The starting design is a nanobody of 125 residues, modelled against the 34 kDa subunit of the Arp2/3 complex from Eutreptiella gymnastica, or possibly one domain of that subunit.

The target sequence is: MAVPENLIVNLTFNPPELSILGSIKQGTLDKLMEKLQAHLPQATSSSPGQKSVLEFTYSDSPPHWYAKLPSAYCNEELGQSQFMLIIIDALEHGSEVGGSDWKLKASDAHNHDDSKVTYKFFFVQKV

The starting nanobody is: DVQLVESGGGLVQPGGSLRLSCAASGRTSGLIAAGWFRQAPGKEREFVVAIYFDGRTQDAVSLEGRFTISRDNAKNTVYLQINSLRPEDTAVYYCASDSVYTYGGWDEEGLYAYWGQGTLVTVSS

Predicted starting complex, target first:
């Protein structure tokens, strides 16, 4: 019987930053990026004529995917909540695009001294 | 930065096989995709096949599965196995790679930041 893996998402506002620690598959990352990219014009303010492009980079100390949304601020609570829903939905339905379904098990929030808030989402692989 | 060096090109007979290599050096730990493109004389460079961070591959449908990409992570090397070679496969073959992942355009040249110099494959009797 396969051992379920864990996956952690850190989402910080503002500006929005996202990190993913865990074995996310390409199809799941693509769907997440597609949905988040489509949400940006409605949820963030950006310079006229500039389109923010969501980009992930991979790092190995520790292993994770990281994205920062350049020149973007997500100031509305509803917009921030939609960010969270997109993340949860994409991870919980990863099997639709060849990955795993991840089940949200816990969340936490950390306030920073510089008015940033980091939300942490803990997922367990549905096996 | 990243440097890519292709090798393994040469003259082969129709029906033969060839394996091309693409060795990566430099800051390779962040590379998330590698691909092969080719350019025949007088034609635009075209997508052949790619491999991504989770091992999934994408190939050009018109090439009928004759081109197989694989990766040896211990050697930081990507391979292109070409089978059942035809005269129309004559081209310069380029290796490409990237460390930044964006949605869409995975068979597009613009996705890839790093390119090798190319290796010539000639198919003739």
């Amino acid at each position: 019987m396969a051992v379920p893996e864990n996956l952690i998402v850190n989402l910080t506002f503002n500006p929005p930053e996202l990190s993913i620690l865990g074995s996310i598959k390409q199809g799941t990352l693509d769907k997440l990026m597609e949905k988040l990219q489509a949400h940006l014009p409605q949820a963030t303010s950006s310079s006229p004529g500039q389109k923010s492009v969501l980009e992930f980079t991979y790092s190995d100390s520790p292993p994770h995917w990281y994205a920062k949304l350049p020149s973007a601020y997500c100031n509305e609570e509803l917009g921030q909540s939609q960010f969270m829903l997109i993340i949860i939905d994409a991870l919980e339905h990863g099997s639709e695009v060849g990955g795993s379904d991840w089940k949200l098990k816990a969340s936490d929030a950390h306030n920073h001294d510089d008015s940033k808030v980091t939300y942490k989402f803990f997922f367990v692989q549905k096996v | 930065d990243v440097q890519l060096v292709e090798s393994g090109g040469g003259l082969v007979q129709p029906g033969g096989s060839l394996r091309l290599s693409c060795a990566a050096s430099g800051r390779t730990s962040g590379l998330i995709a590698a691909g092969w493109f080719r350019q025949a004389p007088g034609k635009e460079r075209e997508f052949v096949v790619a491999i991504y961070f989770d091992g999934r591959t994408q190939d050009a449908v018109s090439l009928e599965g004759r081109f197989t990409i694989s990766r040896d992570n211990a050697k930081n090397t990507v391979y292109l196995q070409i089978n059942s070679l035809r005269p129309e496969d004559t081209a310069v073959y380029y290796c490409a790679s990237d460390s930044v992942y964006t949605y869409g355009g995975w068979d597009e040249e613009g996705l890839y930041a790093y390119w090798g110099q190319g290796t010539l494959v000639t198919v003739s009797s």

Residues are numbered sequentially along each chain, without an antibody numbering scheme. Every structure and outcome here is a computer prediction, and none has been measured.

The nanobody sits across a target helix and the strands beside it. In CDR3, Tyr101 lies against the target's Gln26, Leu29, Asp30 and Met33, hydrogen-bonds to Gln26 and Asp30, and pairs its backbone with that of Phe56. The binder's Tyr103 covers the helix at Asp30, Met33 and Glu34, while its Val100 and Thr102 meet the target's Glu55.

In CDR2, Phe53 rests on the target's Lys25, Gln26, Leu29 and Trp65. The binder's Tyr52 and Asp54 flank Gln26, with Asp54 hydrogen-bonding to its backbone. From CDR1, Ile32 reaches the target's Trp65.

We begin in CDR3 with Ser99 to Asn, which is probably looser than the running best, here the starting design. The serine only grazes the target's Phe56, Thr57 and Tyr58, yet with asparagine the model finds no convincing placement for the binder. Such light contacts do not explain the loss, and we keep the starting design.

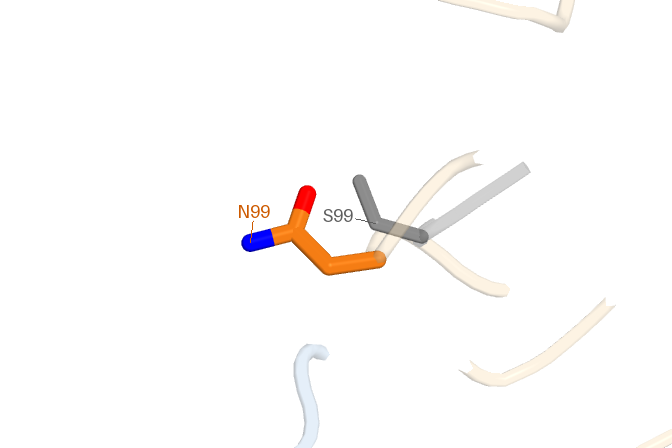
Ser99 to Asn, with the old side chain in gray and the new in orange; target residues, blue in these close-ups, are too distant to be drawn here. Throughout, dashed lines are the polar contacts of just the one model drawn; the text goes by what most predictions agree on, which may be fewer bonds.

Next the binder takes Gly30 to Ser, Ser99 to Asn and Tyr103 to Leu together, and its predicted affinity rises. In CDR1, position 30 gives up a faint touch on the target's Tyr58, while Asn99 skims the same residues as the serine did. Leu103 covers the target's Asp30, Met33 and Glu34 as the tyrosine did, and its aliphatic side chain may suit the methionine.

Asn99 did poorly alone, so the gain presumably comes from the other substitutions or from the combination. All three are carried forward.

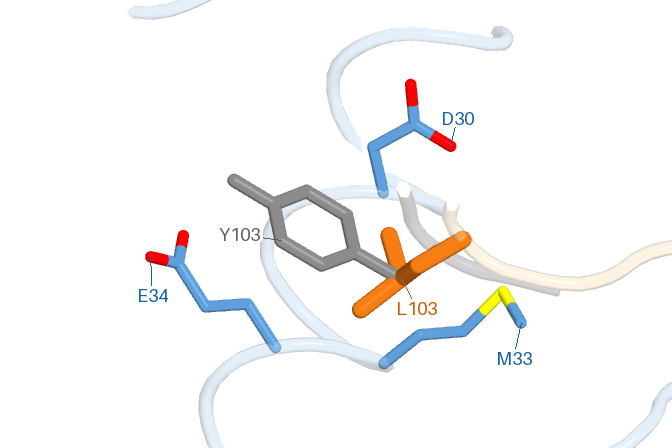
Tyr103 to Leu, beside the target's Asp30, Met33 and Glu34.

Combining Phe53 to Ile, Asn99 to Leu and Tyr101 to Phe yields a binder expected to grip far less firmly than the running best. No reliable pose emerges. Phenylalanine lacks the hydroxyl that Tyr101 can offer the target's Asp30, and isoleucine removes the ring that lay against its Leu29 and Trp65. Either could matter, but we cannot separate them from the change at 99. The variant is dropped.

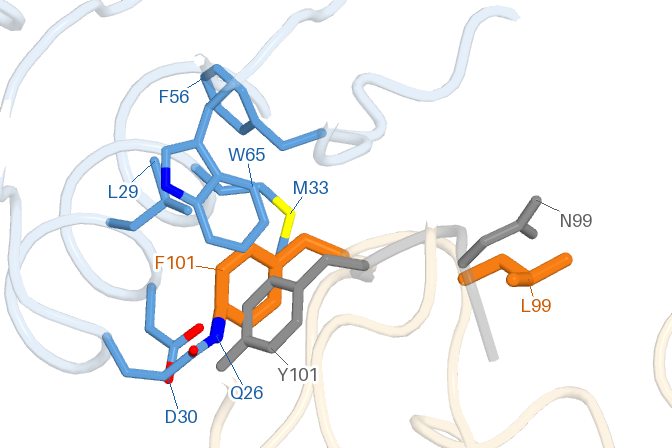
Tyr101 to Phe and Asn99 to Leu, with the target's Gln26, Leu29, Asp30, Met33, Phe56 and Trp65.

Now consider Phe53 to Gln, Asn99 to Tyr and Tyr101 to Leu: probably far looser than the running best. Again the model cannot settle on a pose. The rings at 53 and 101 both disappear from the hydrophobic surface around the target's Leu29, and a bulky residue arrives where Asn99 hardly made contact. The blame may be shared, and none of these is kept.

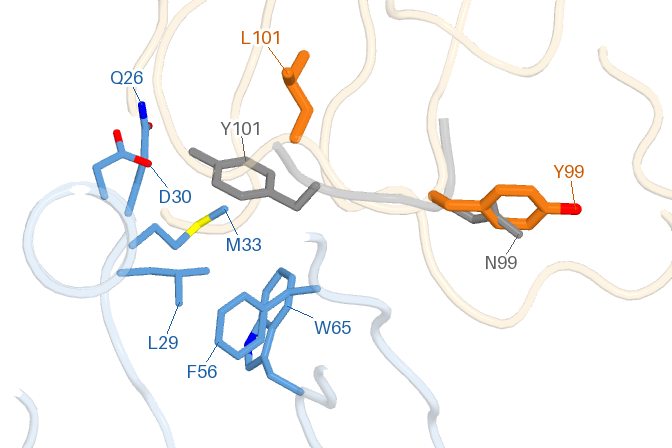
Tyr101 to Leu and Asn99 to Tyr, laid onto the earlier pose, with the target's Gln26, Leu29, Asp30, Met33, Phe56 and Trp65.

With Phe53 to Trp on its own, computed affinity rises. Tryptophan keeps the contacts with the target's Lys25, Gln26, Leu29 and Trp65, and adds a hydrogen bond to the backbone of Ile24. A broad ring with an NH donor seems well matched to a hydrophobic patch edged by exposed backbone.

Elsewhere, the binder's Ser29 gains a hydrogen bond to the target's Asp60, Arg56 settles against Gln26, and Asn99 pairs its backbone with that of Tyr58. This becomes the running best.

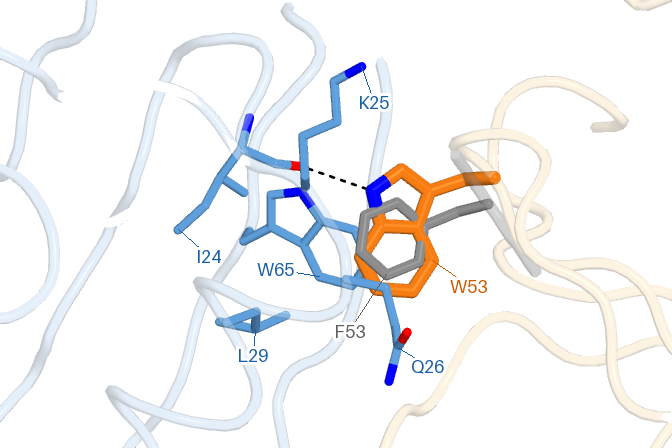
Phe53 to Trp, among the target's Ile24, Lys25, Gln26, Leu29 and Trp65.

Next door, Asp54 to Phe gives a binder predicted to hold the target much more weakly. The aspartate lies against the target's Lys25 and Gln26 and hydrogen-bonds to the Gln26 backbone, whereas the phenylalanine variant has no dependable pose. A large nonpolar ring probably fits badly where a small acid can accept a hydrogen bond beside a lysine. Asp54 stays.

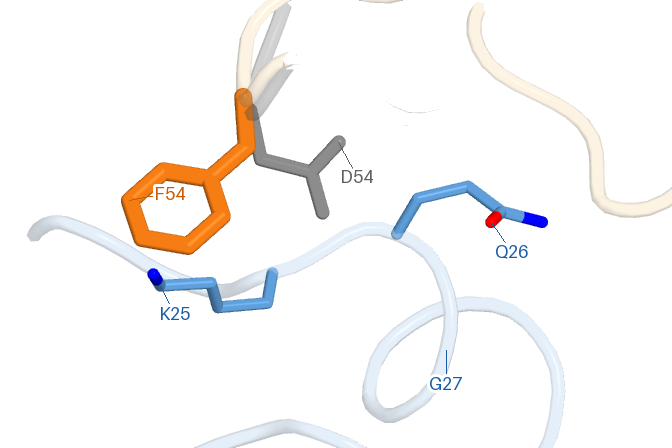
Asp54 to Phe, laid onto the earlier pose, near the target's Lys25, Gln26 and Gly27.

Take Ser29 to Lys, Arg56 to Lys and Thr102 to Arg as a set: probably tighter than the running best. Arg102 still lies against the target's Glu55, as the threonine did, and now forms a salt bridge with it. Lys56 keeps the hydrogen bond to the target's Gln26 with less packing, and Lys29 only brushes Asp60, where the serine had a hydrogen bond.

The salt bridge is the most visible explanation, though no variant isolates it. We carry all three forward.

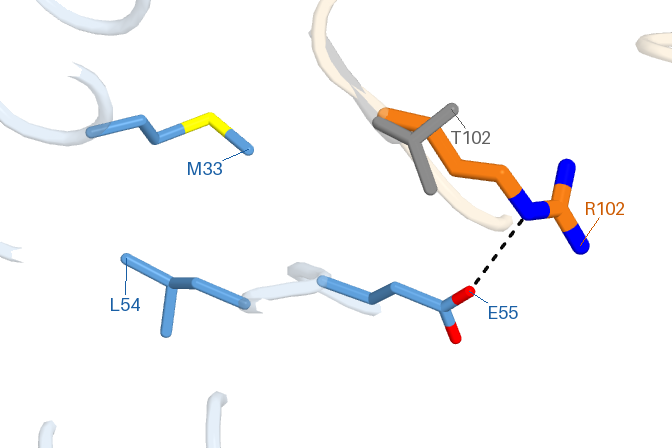
Thr102 to Arg, with the target's Met33, Leu54 and Glu55.

When the binder receives Ser30 to Gly, Asn99 to Gln and Leu103 to Arg, its modelled affinity falls sharply. Arg103 does gain a salt bridge to the target's Asp30 and a hydrogen bond to that residue's backbone, while still touching Met33 and Glu34. But Gln99 loses the backbone pairing with the target's Tyr58, and the binder's positions 30 and 32 both lose their packing on that tyrosine.

A new salt bridge, then, is no guarantee, and the weakened hold on the strand may outweigh it. The running best stands.

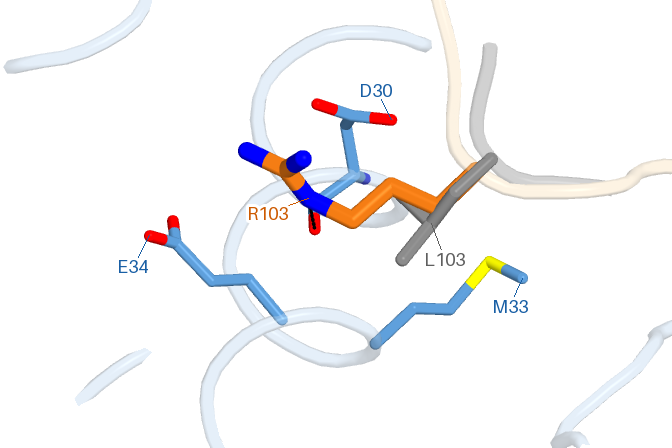
Leu103 to Arg, facing the target's Asp30, Met33 and Glu34.

Back in CDR2, Tyr52 to Val yields a binder expected to grip far less firmly. The short valine scarcely reaches the target's Gln26, on which the tyrosine rested. The binder's Trp53 also loses its hydrogen bond to Ile24, and Lys56 its bond to Gln26, although Tyr101 picks up contact with the target's Trp65. The ring at 52 may help position its whole loop, and we retain it.

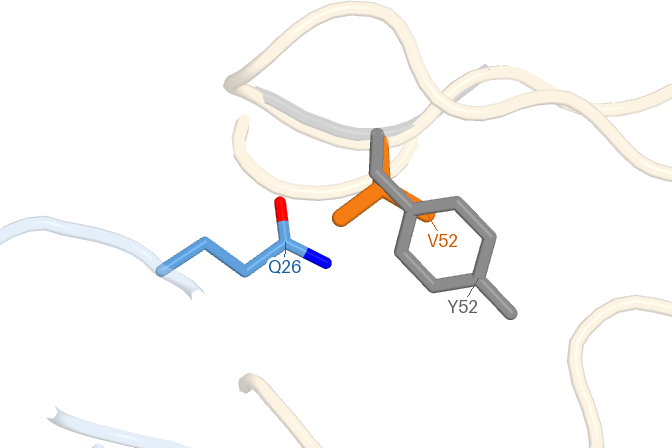
Tyr52 to Val beside the target's Gln26, with the old binder laid onto the new pose.

Gln58 to Val, also in CDR2, is probably indistinguishable from the running best. Neither side chain makes lasting contact with the target, which fits the neutral result. The glutamine remains.

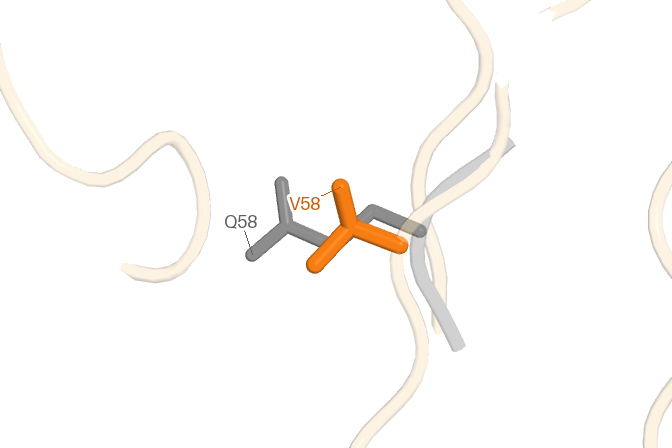
Gln58 to Val, with no target residue near enough to be drawn.

Through Trp53 to Asn, predicted affinity drops steeply. The binder no longer finds a credible pose. Asparagine can donate a hydrogen bond, but it is probably too small and polar to cover the target's Lys25, Gln26, Leu29 and Trp65. Together with the earlier variants, this suggests that a large aromatic surface matters here. Trp53 is kept.

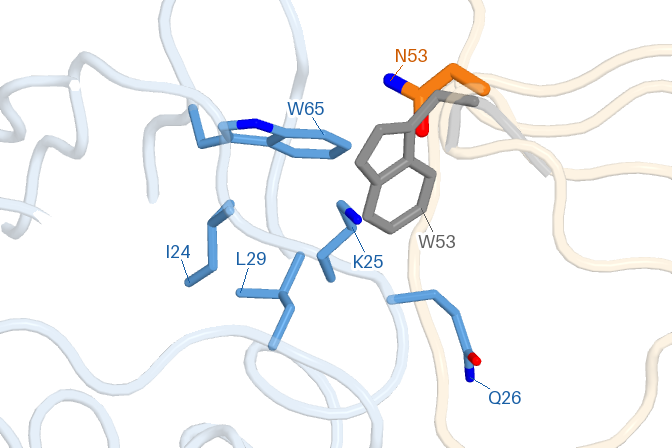
Trp53 to Asn, laid onto the earlier pose, with the target's Ile24, Lys25, Gln26, Leu29 and Trp65.

Making Ile32 to Val, Asp54 to Ser and Tyr101 to His produces a much weaker computed grip. With no trustworthy pose, we can only reason from what is removed. Valine shortens the side chain that met the target's Tyr58 and Trp65, and serine takes away the charge beside its Lys25. Histidine may not reach the target's Gln26 and Asp30 as tyrosine does. Their shares are unknown, and we set the variant aside.

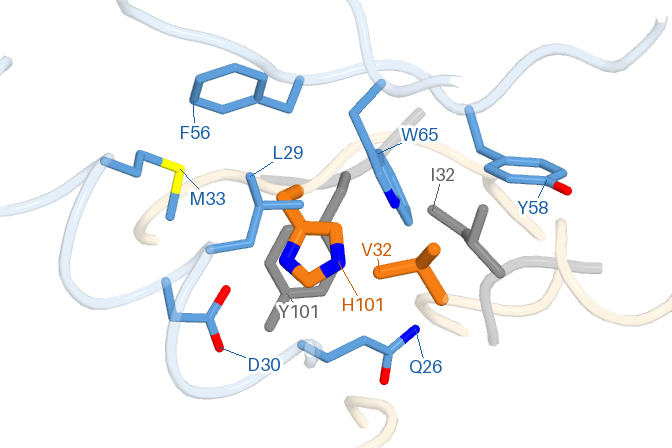
Tyr101 to His and Ile32 to Val, with the target's Gln26, Leu29, Asp30, Met33, Phe56, Tyr58 and Trp65.

Further along CDR3, Leu111 to Phe is probably tighter than the running best. Neither residue has a steady contact with the target, though the binder's Val100 now lies against the target's Thr57. The ring might adjust how the loop sits, but that is an inference. Phe111 joins the running best.

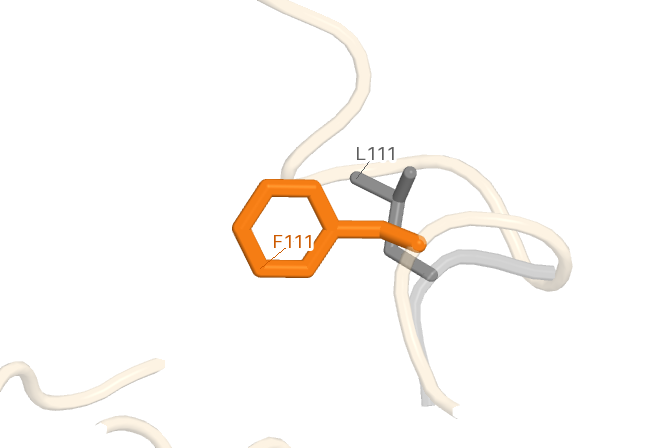
Leu111 to Phe, with no target residue within drawing distance.

With Leu31 to Ile in CDR1, expected affinity falls. This position makes no sustained target contact before or after. The binder's Ser30 gains packing on the target's Tyr58 and a hydrogen bond to Asp60, while Tyr101 loses its packing on Gln26. The branched side chain may shift the loop, but these mixed changes do not clearly account for the result. Leu31 stays.

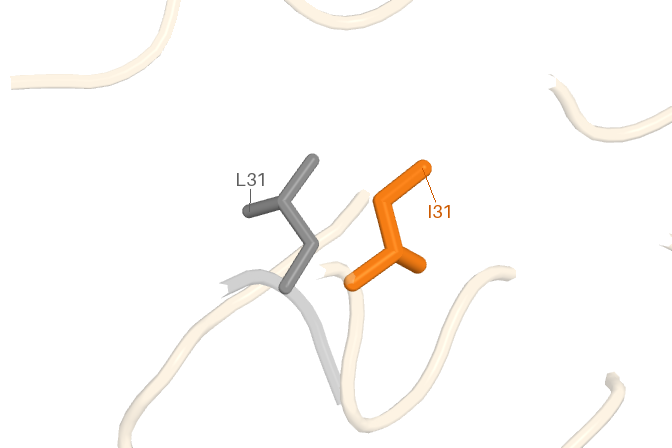
Leu31 to Ile, too far from the target for any of its residues to be drawn.

Ser30 to Tyr, Tyr52 to Arg and Val100 to Trp together yield a binder predicted to grip far less firmly. The model offers no firm placement. Large rings replace a serine that skimmed the target's Tyr58, Ser59 and Asp60, and a valine that fitted against its Glu55 and Thr57. Crowding is plausible, as is the loss of the Tyr52 ring from the target's Gln26. The variant is not adopted.

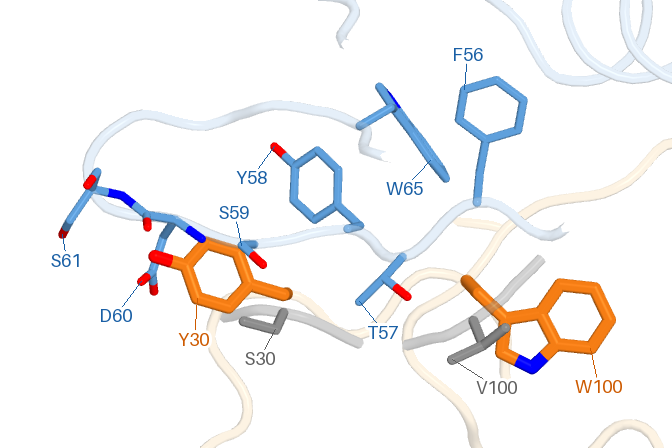
Val100 to Trp and Ser30 to Tyr, laid onto the earlier pose, with the target's Phe56, Thr57, Tyr58, Ser59, Asp60, Ser61 and Trp65.

The best design overall is therefore the variant that introduced Phe111, which also carries Lys29, Ser30, Trp53, Lys56, Asn99, Arg102 and Leu103. It is predicted to bind far better than the starting design, with a confidently modelled interface.

Its sequence is: DVQLVESGGGLVQPGGSLRLSCAASGRTKSLIAAGWFRQAPGKEREFVVAIYWDGKTQDAVSLEGRFTISRDNAKNTVYLQINSLRPEDTAVYYCASDNVYRLGGWDEEGFYAYWGQGTLVTVSS

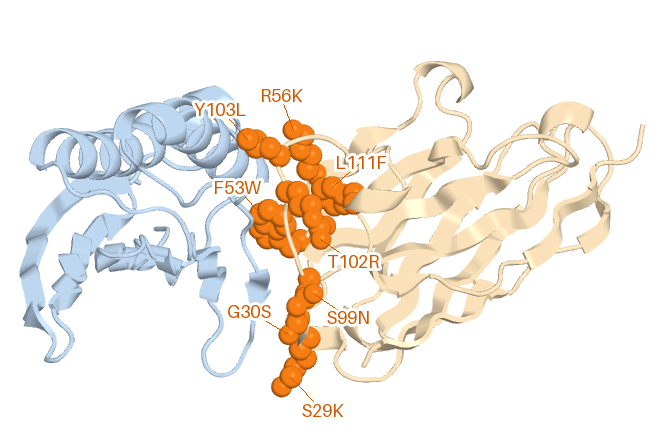
The final complex, with the target in pale blue, the binder in pale orange and the side chains that differ from the start as orange spheres.

So what does this target want? The predictions favor a CDR2 built around the target's Gln26. That means a large aromatic at binder position 53, best as tryptophan, to cover Leu29 and Trp65 and bond to the Ile24 backbone. It is supported by a tyrosine ring at 52, a small acid at 54 and a hydrogen-bond donor at 56.

In CDR3 they favor Tyr101, bridging the target's helix and its Phe56 backbone, although its replacements were only tried in combination. The best design also places Arg102 at the target's Glu55 and Leu103 over Met33. Its compact Asn99 and Val100, with Ile32 from CDR1, follow the strand at Thr57 and Tyr58.

The predictions argue against shrinking the rings at 52 or 53, putting a bulky hydrophobe at 54, or adding charge pairs while giving up the hold on the target's Tyr58. They also counsel care at binder positions 31 and 111, which move the computed outcome without steadily touching the target.